Designing a minibinder against Caenorhabditis cysteine-rich DPF motif domain-containing protein 1

This site on Caenorhabditis cysteine-rich DPF motif domain-containing protein 1 mixes aromatic and aliphatic side chains with aspartates and exposed backbone. A binder has to cover the greasy surface while leaving the polar groups with partners or access to water.

Target sequence: MSDQTTSTSSEIEKPTEDPVTNEEQMIDPFIDFECHVCQMKERTLFGELKVIDGSYDSPVYFMRDPFKPPSRDRVKKPCLDDFLVLGSPCSACSQPVCMSDACSLYFGATFCAPCVSRERRRFPPQLIRGIITKYEAKQASQ

Starting binder, 71 residues: MRFTKPRIHQLRHLLYIMYFKFYMRGMYRNMEKILRLLDLLERVEATGDEADKEEFRKGFEKQREEVKKIQ

A model of the two together, with the target as the first chain:
């Protein structure tokens, strides 16, 4: 019965080496996301999200789903359900926008509510009715 | 699937993606089913009704399968 407890000798915490240190110094991979429509804020990753059961065609603001514990199965590949996609840049104005139905929609690309409202003729009317209604109601109350 | 608020936003976005794929193929019956799923998801968000959640799960998965067929 081989029982490997000799690992205690390396206790000291002596960092093994510089490559790890360089990675730590170069990377805080999280950024400050703010939806330009509703001002929702979150610390997110930004980049391509490709997983076994789907991908986004363009970079998104995303995070691991905080309501789903990490899998301990090291052979399990990440899937879309492991992440929350919180937003993306608007394809018309480039400003960050969240996935709320009041703030953005997808039609070939992601568009924020102001851009959908301005260019409403380019979208199927039945698809955009909700976001337009919410956006125009907000504008009228100003 | 869980119907947390951030997940509901993501599911809605995925429904828009499927709508667009059907739109590009002129698959109007499937587009109408997506619009009904969007309405159902709004009802799920507002009420949390368990029967509506189950109806949504079934319809959502069926449309995901349909999208895969259009290559």
């Amino acid at each position: 019965m081989s029982d490997q407890t000799t690992s205690t000798s390396s206790e000291i915490e002596k960092p093994t080496e510089d490559p790890v240190t360089n990675e730590e110094q170069m990377i805080d991979p999280f950024i400050d996301f703010e939806c330009h429509v509703c001002q929702m804020k979150e610390r997110t990753l930004f980049g391509e999200l490709k997983v076994i059961d789907g991908s986004y065609d363009s970079p998104v603001y995303f995070m691991r789903d905080p309501f789903k514990p990490p899998s301990r199965d090291r052979v399990k590949k990440p899937c879309l359900d492991d992440f929350l996609v919180l937003g993306s840049p608007c394809s018309a104005c480039s400003q960050p926008v969240c996935m709320s139905d009041a703030c953005s929609l997808y039609f070939g690309a992601t568009f924020c509510a102001p851009c959908v409202s301005r260019e409403r003729r380019r979208f199927p009317p039945q698809l955009i009715r909700g976001i337009i209604t919410k956006y125009e109601a907000k504008q009228a109350s100003q | 699937m869980r119907f947390t608020k951030p997940r509901i936003h993501q599911l809605r976005h995925l429904l828009y993606i499927m709508y667009f794929k059907f739109y590009m193929r002129g698959m109007y019956r499937n587009m109408e089913k997506i619009l009904r799923l969007l309405d159902l998801l709004e009802r799920v968000e507002a009420t949390g009704d368990e029967a509506d959640k189950e109806e949504f799960r079934k319809g959502f998965e069926k449309q995901r399968e349909e999208v895969k067929k259009i290559q």

The binder's first helix supplies most of the interface. Its early turns meet target D65 and L84, its middle passes target M99 and D101, and its later turns lie against target Y106, F107 and L127. All structures and outcomes here come from computation, so they are plausible predictions that no experiment has checked. Each trial edits the best design so far, called the template, and is compared with it.

Trial 1. M24->Q ranks about level with the template, which is retained. Neither side chain at this helix 1 position holds a lasting contact with the target. Binder L14 loses target L80 and binder Y19 loses its hydrogen bond to target Q126, at no evident cost.

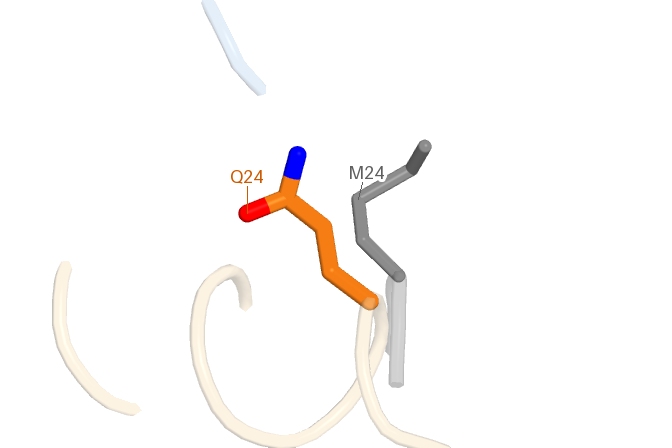
M24->Q, with the old side chain gray and the new one orange; target residues, blue in close-ups, are too distant to appear here. Throughout, dashed lines are the polar contacts of just the one model drawn; the text counts only contacts that most of the models share.

Trial 2. R12->S + Y19->Q ranks far worse. In the template's helix 1, R12 forms a salt bridge with target D101, while Y19 rests on target F107, P124 and L127 and hydrogen-bonds to Q126. The variant cannot be placed reliably on the target. Losing the charge, the ring or both could be responsible.

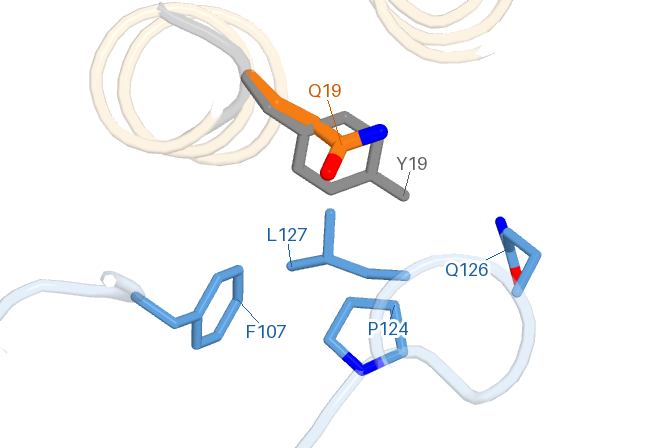
Y19->Q, overlaid on the template's pose, with target F107, P124, Q126 and L127.

Trial 3. With R2->H + H9->N, the modelled interaction gets stronger, and both edits enter the template. Position 2, in the binder's opening loop, only grazes target F67 either way. N9 in helix 1 meets target M99 and S100 as histidine does. Binder H13, Y23 and L35 each lose some packing, so the contacts do not explain the gain.

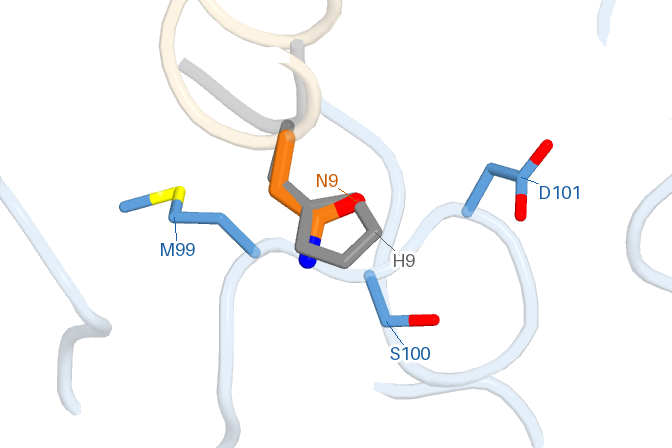
H9->N beside target M99, S100 and D101.

Trial 4. P6->V ranks worse and is dropped. Both residues touch target L84 from the start of helix 1. The cost may lie in local shape, since proline suits a helix's first turn and β-branched valine is a poor helix former.

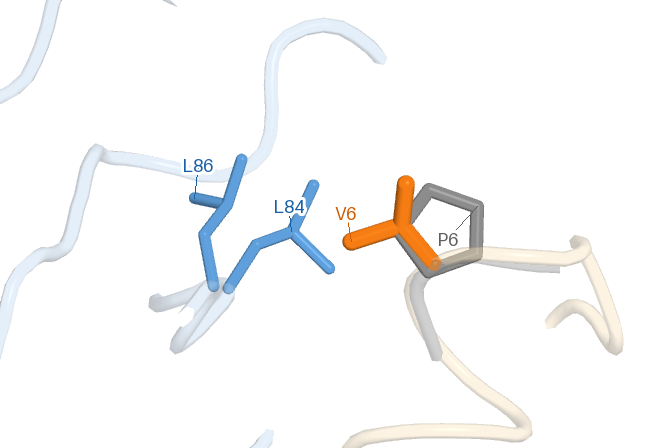
P6->V with target L84 and L86.

Trial 5. F20->L + K21->R makes the modelled interaction much weaker. In helix 1 of the template, F20 lies across target Y106, F107 and G108, whereas K21 just brushes target G54. The variant has no dependable placement. The missing ring is the likelier cause, though the edits are not separated.

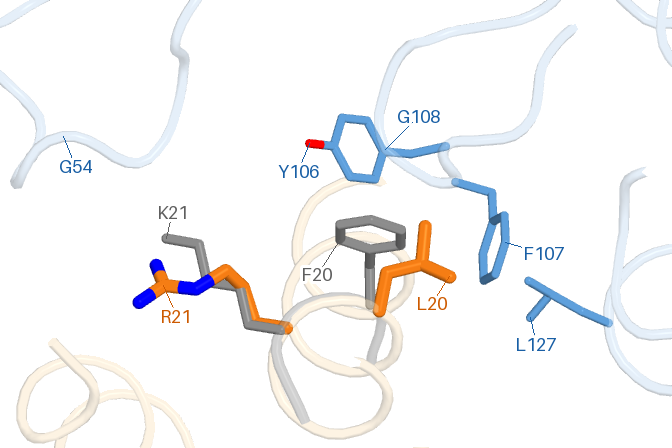
F20->L + K21->R, overlaid on the template's pose, with target G54, Y106, F107, G108 and L127.

Trial 6. F20->K + F60->Q ranks far below the template. Lysine brings a charge to the target's patch at Y106 and F107, and glutamine replaces a helix 3 ring that touches target L80. No convincing complex emerges, plausibly because hydrophobic cover is lost at one or both places.

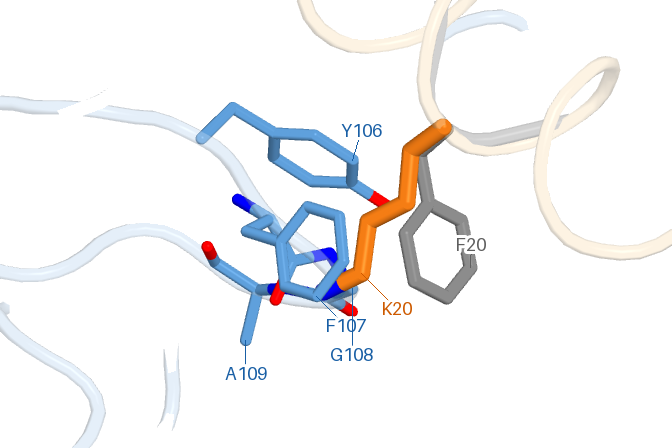
F20->K, superimposed on the template's pose, near target Y106, F107, G108 and A109.

Trial 7. F20->V alone ranks far worse. Valine keeps target Y106 but no longer reaches F107 or G108, and a new hydrogen bond from binder H2 to the backbone of target F67 does not compensate. This suggests that position 20 needs breadth and reach as well as hydrophobicity.

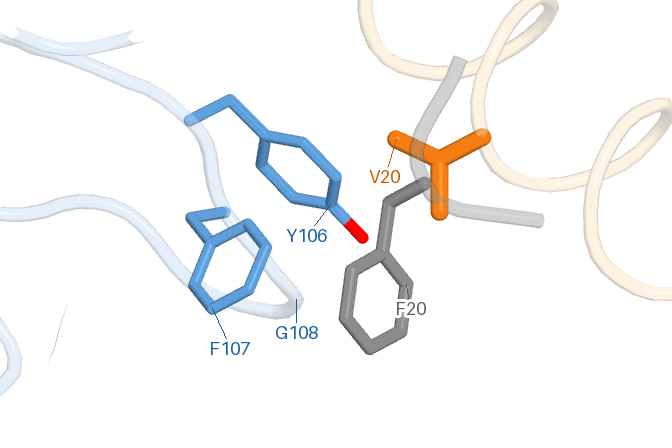
F20->V with target Y106, F107 and G108.

Trial 8. M1->F + F20->Y leaves the ranking essentially unchanged, and neither edit is kept. The binder's first residue skims target D81 in both forms. Tyrosine preserves the packing against target Y106, F107 and G108, consistent with an aromatic ring being what position 20 needs.

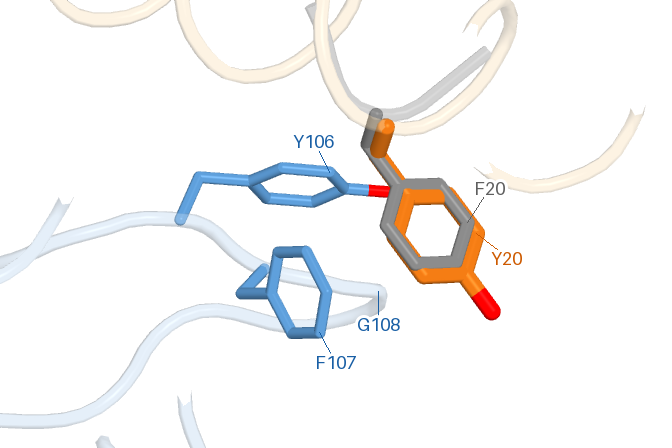
F20->Y with target Y106, F107 and G108.

Trial 9. N9->W weakens the modelled interaction. Tryptophan retains target M99 and S100 and extends to M40 and C98, while binder Y23 regains target P124. However, binder H13 loses a hydrogen bond to target T110, and binder I17 leaves target Y56. The bulky indole may gain its contacts by unseating other parts of the helix.

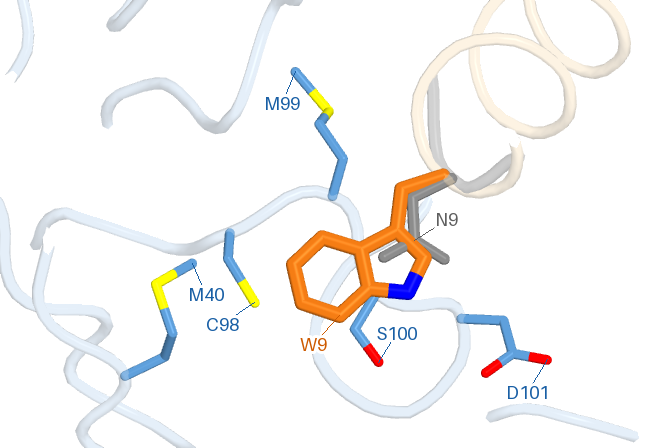
N9->W among target M40, C98, M99, S100 and D101.

Trial 10. L14->F ranks far better and becomes the template. Leucine, midway along helix 1, touches target Y56 and L80; phenylalanine here touches only L80. Farther along, binder Y19 and Y23 pick up target P124, and binder L35 picks up target Q126. Binder R7 and H13 give up hydrogen bonds to the target's L80 backbone and T110, respectively, and binder N9 leaves target S100. The larger ring may improve how the whole helix sits.

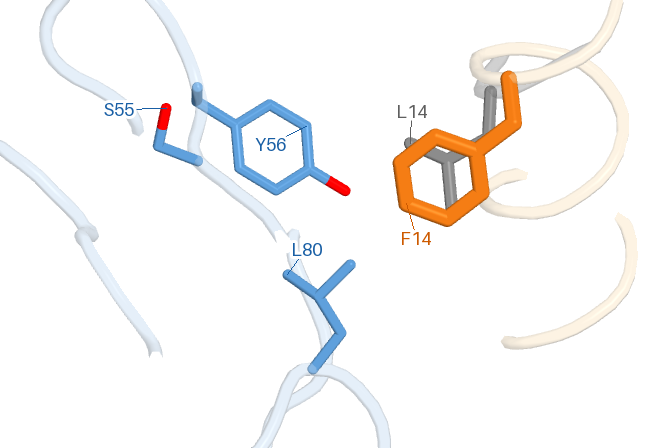
L14->F beside target S55, Y56 and L80.

Trial 11. After R12->D + Y19->R, the modelled interaction is far weaker. The variant's position is uncertain, but the template's contacts suggest two problems. Aspartate would face the like charge of target D101, and arginine would put a charge against nonpolar target F107, P124 and L127.

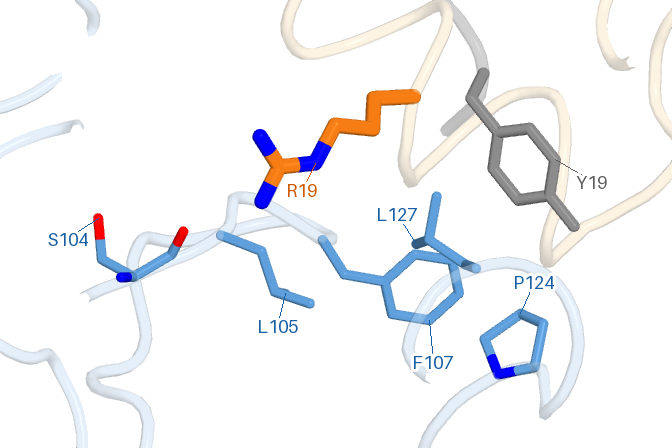
Y19->R, overlaid on the template's pose, with target S104, L105, F107, P124 and L127.

Trial 12. R12->L ranks far worse. Leucine still touches target D101 but offers the carboxylate neither a positive charge nor a hydrogen-bond donor, a likely source of the penalty. Binder R7 loses its hydrogen bond to the target's D81 backbone, and binder Y19 and F20 lose target P124 and Y106, respectively. A new salt bridge from binder R64 to target D53 does not offset this.

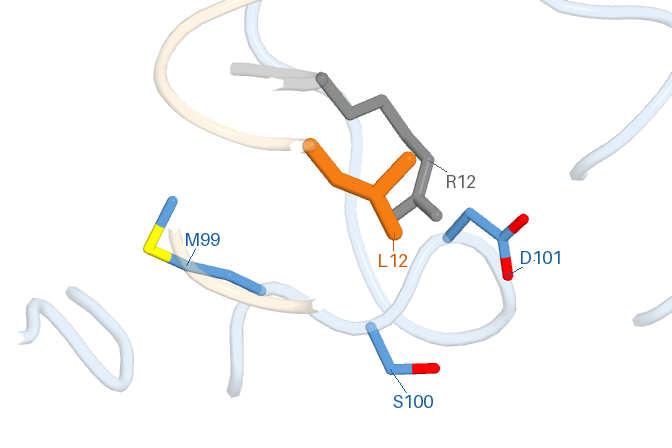
R12->L with target M99, S100 and D101.

Trial 13. R12->F + L35->K sharply weakens the modelled interaction. Phenylalanine removes the positive charge beside target D101, while lysine replaces a helix 2 leucine that leans on target Q126 and L127. With no trustworthy structure, the blame cannot be divided, although trial 12 suggests that losing arginine could suffice.

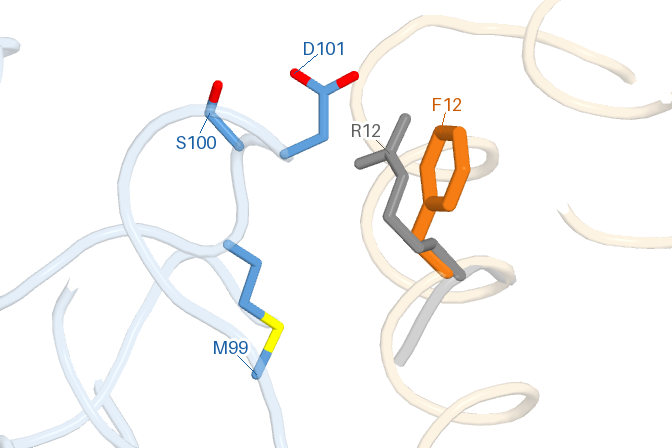
R12->F, superimposed on the template's pose, near target M99, S100 and D101.

Trial 14. P6->L + Q10->N ranks better, and the pair is carried forward. Leucine keeps the contact with target L84 and, unlike valine, favors a helix. One turn along, the shorter amide at position 10 moves its hydrogen bond from the backbone of target F83 to that of V85, and now touches V85 as well as L84. Either edit or both may supply the gain.

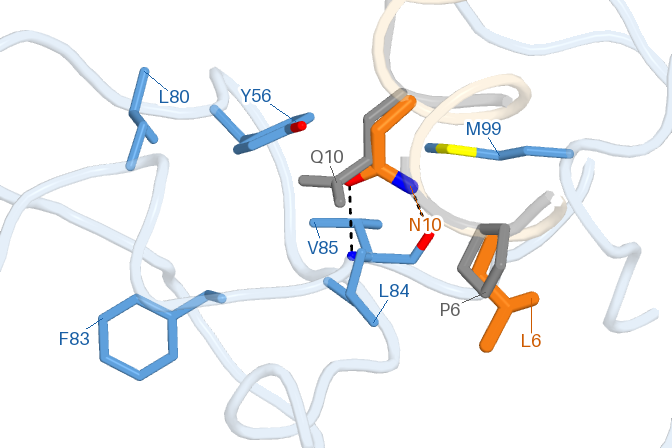
P6->L + Q10->N with target Y56, L80, F83, L84, V85 and M99.

Trial 15. Y19->R + R64->H ranks far worse. The template's R64, in helix 3, has no persistent target partner, whereas its Y19 covers target F107, P124 and L127. The variant finds no reliable orientation. Suspicion falls on the lost tyrosine, though that edit is not tested alone.

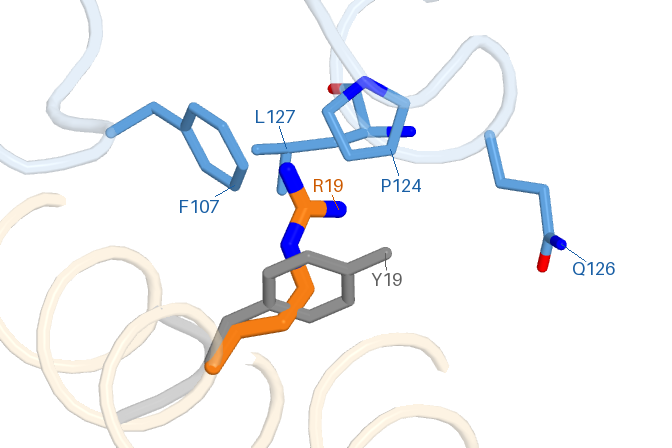
Y19->R, overlaid on the template's pose, with target F107, P124, Q126 and L127.

Trial 16. With Y23->E, the modelled interaction gets much weaker. Tyrosine, late in helix 1, lies against target F107 and P124, while glutamate scarcely reaches F107. Binder Y19 and L35 also lose target P124 and L127, respectively, and binder R12 loses its hydrogen bond to the target's M99 backbone. Salt bridges form from binder R12 to target D101 and binder R64 to target D53, but apparently cannot replace the nonpolar packing.

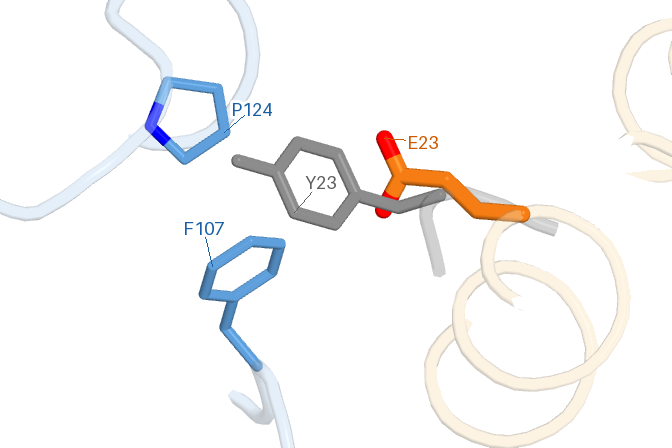
Y23->E beside target F107 and P124.

The best design is the template from trial 14, carrying R2->H + P6->L + H9->N + Q10->N + L14->F. It ranks far better than the start, and its interface is predicted with confidence.

Final sequence: MHFTKLRINNLRHFLYIMYFKFYMRGMYRNMEKILRLLDLLERVEATGDEADKEEFRKGFEKQREEVKKIQ

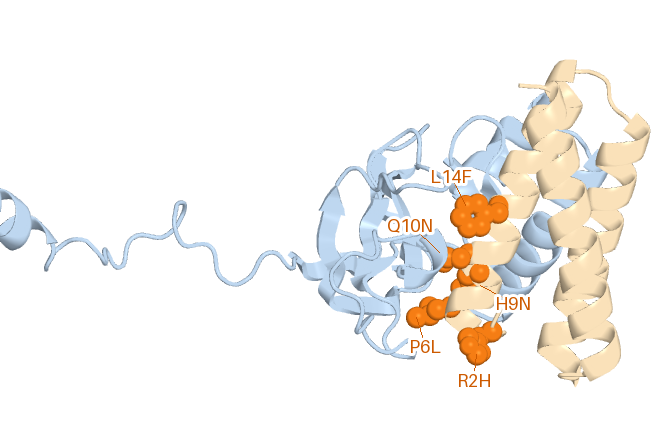
The final complex, with the target pale blue, the binder pale orange and side chains that differ from the start as orange spheres.

The predictions favor a helix that presents aromatic rings to this target's hydrophobic surface. Binder F14, the one large gain traced to a single edit, meets target Y56 and L80 in the final model. Binder position 20 does best with phenylalanine, or apparently tyrosine, against target Y106, F107 and G108. Binder Y19 and Y23 cover target F107 and P124, although the evidence for Y19 comes only from paired edits.

Among the binder's polar positions, the predictions favor arginine at 12, beside target D101 and the M99 backbone. Asparagine fits at 9, by target M99, and at 10, by the target's V85 backbone, though each arrives with another edit. Binder R7, salt-bridged to target D65, and binder H13, Y16 and I17, around target Y106, also line the interface but are untested. The predictions argue against valine at 6, tryptophan at 9, removing the positive charge at 12, and trading the rings at 19, 20 or 23 for smaller or charged side chains.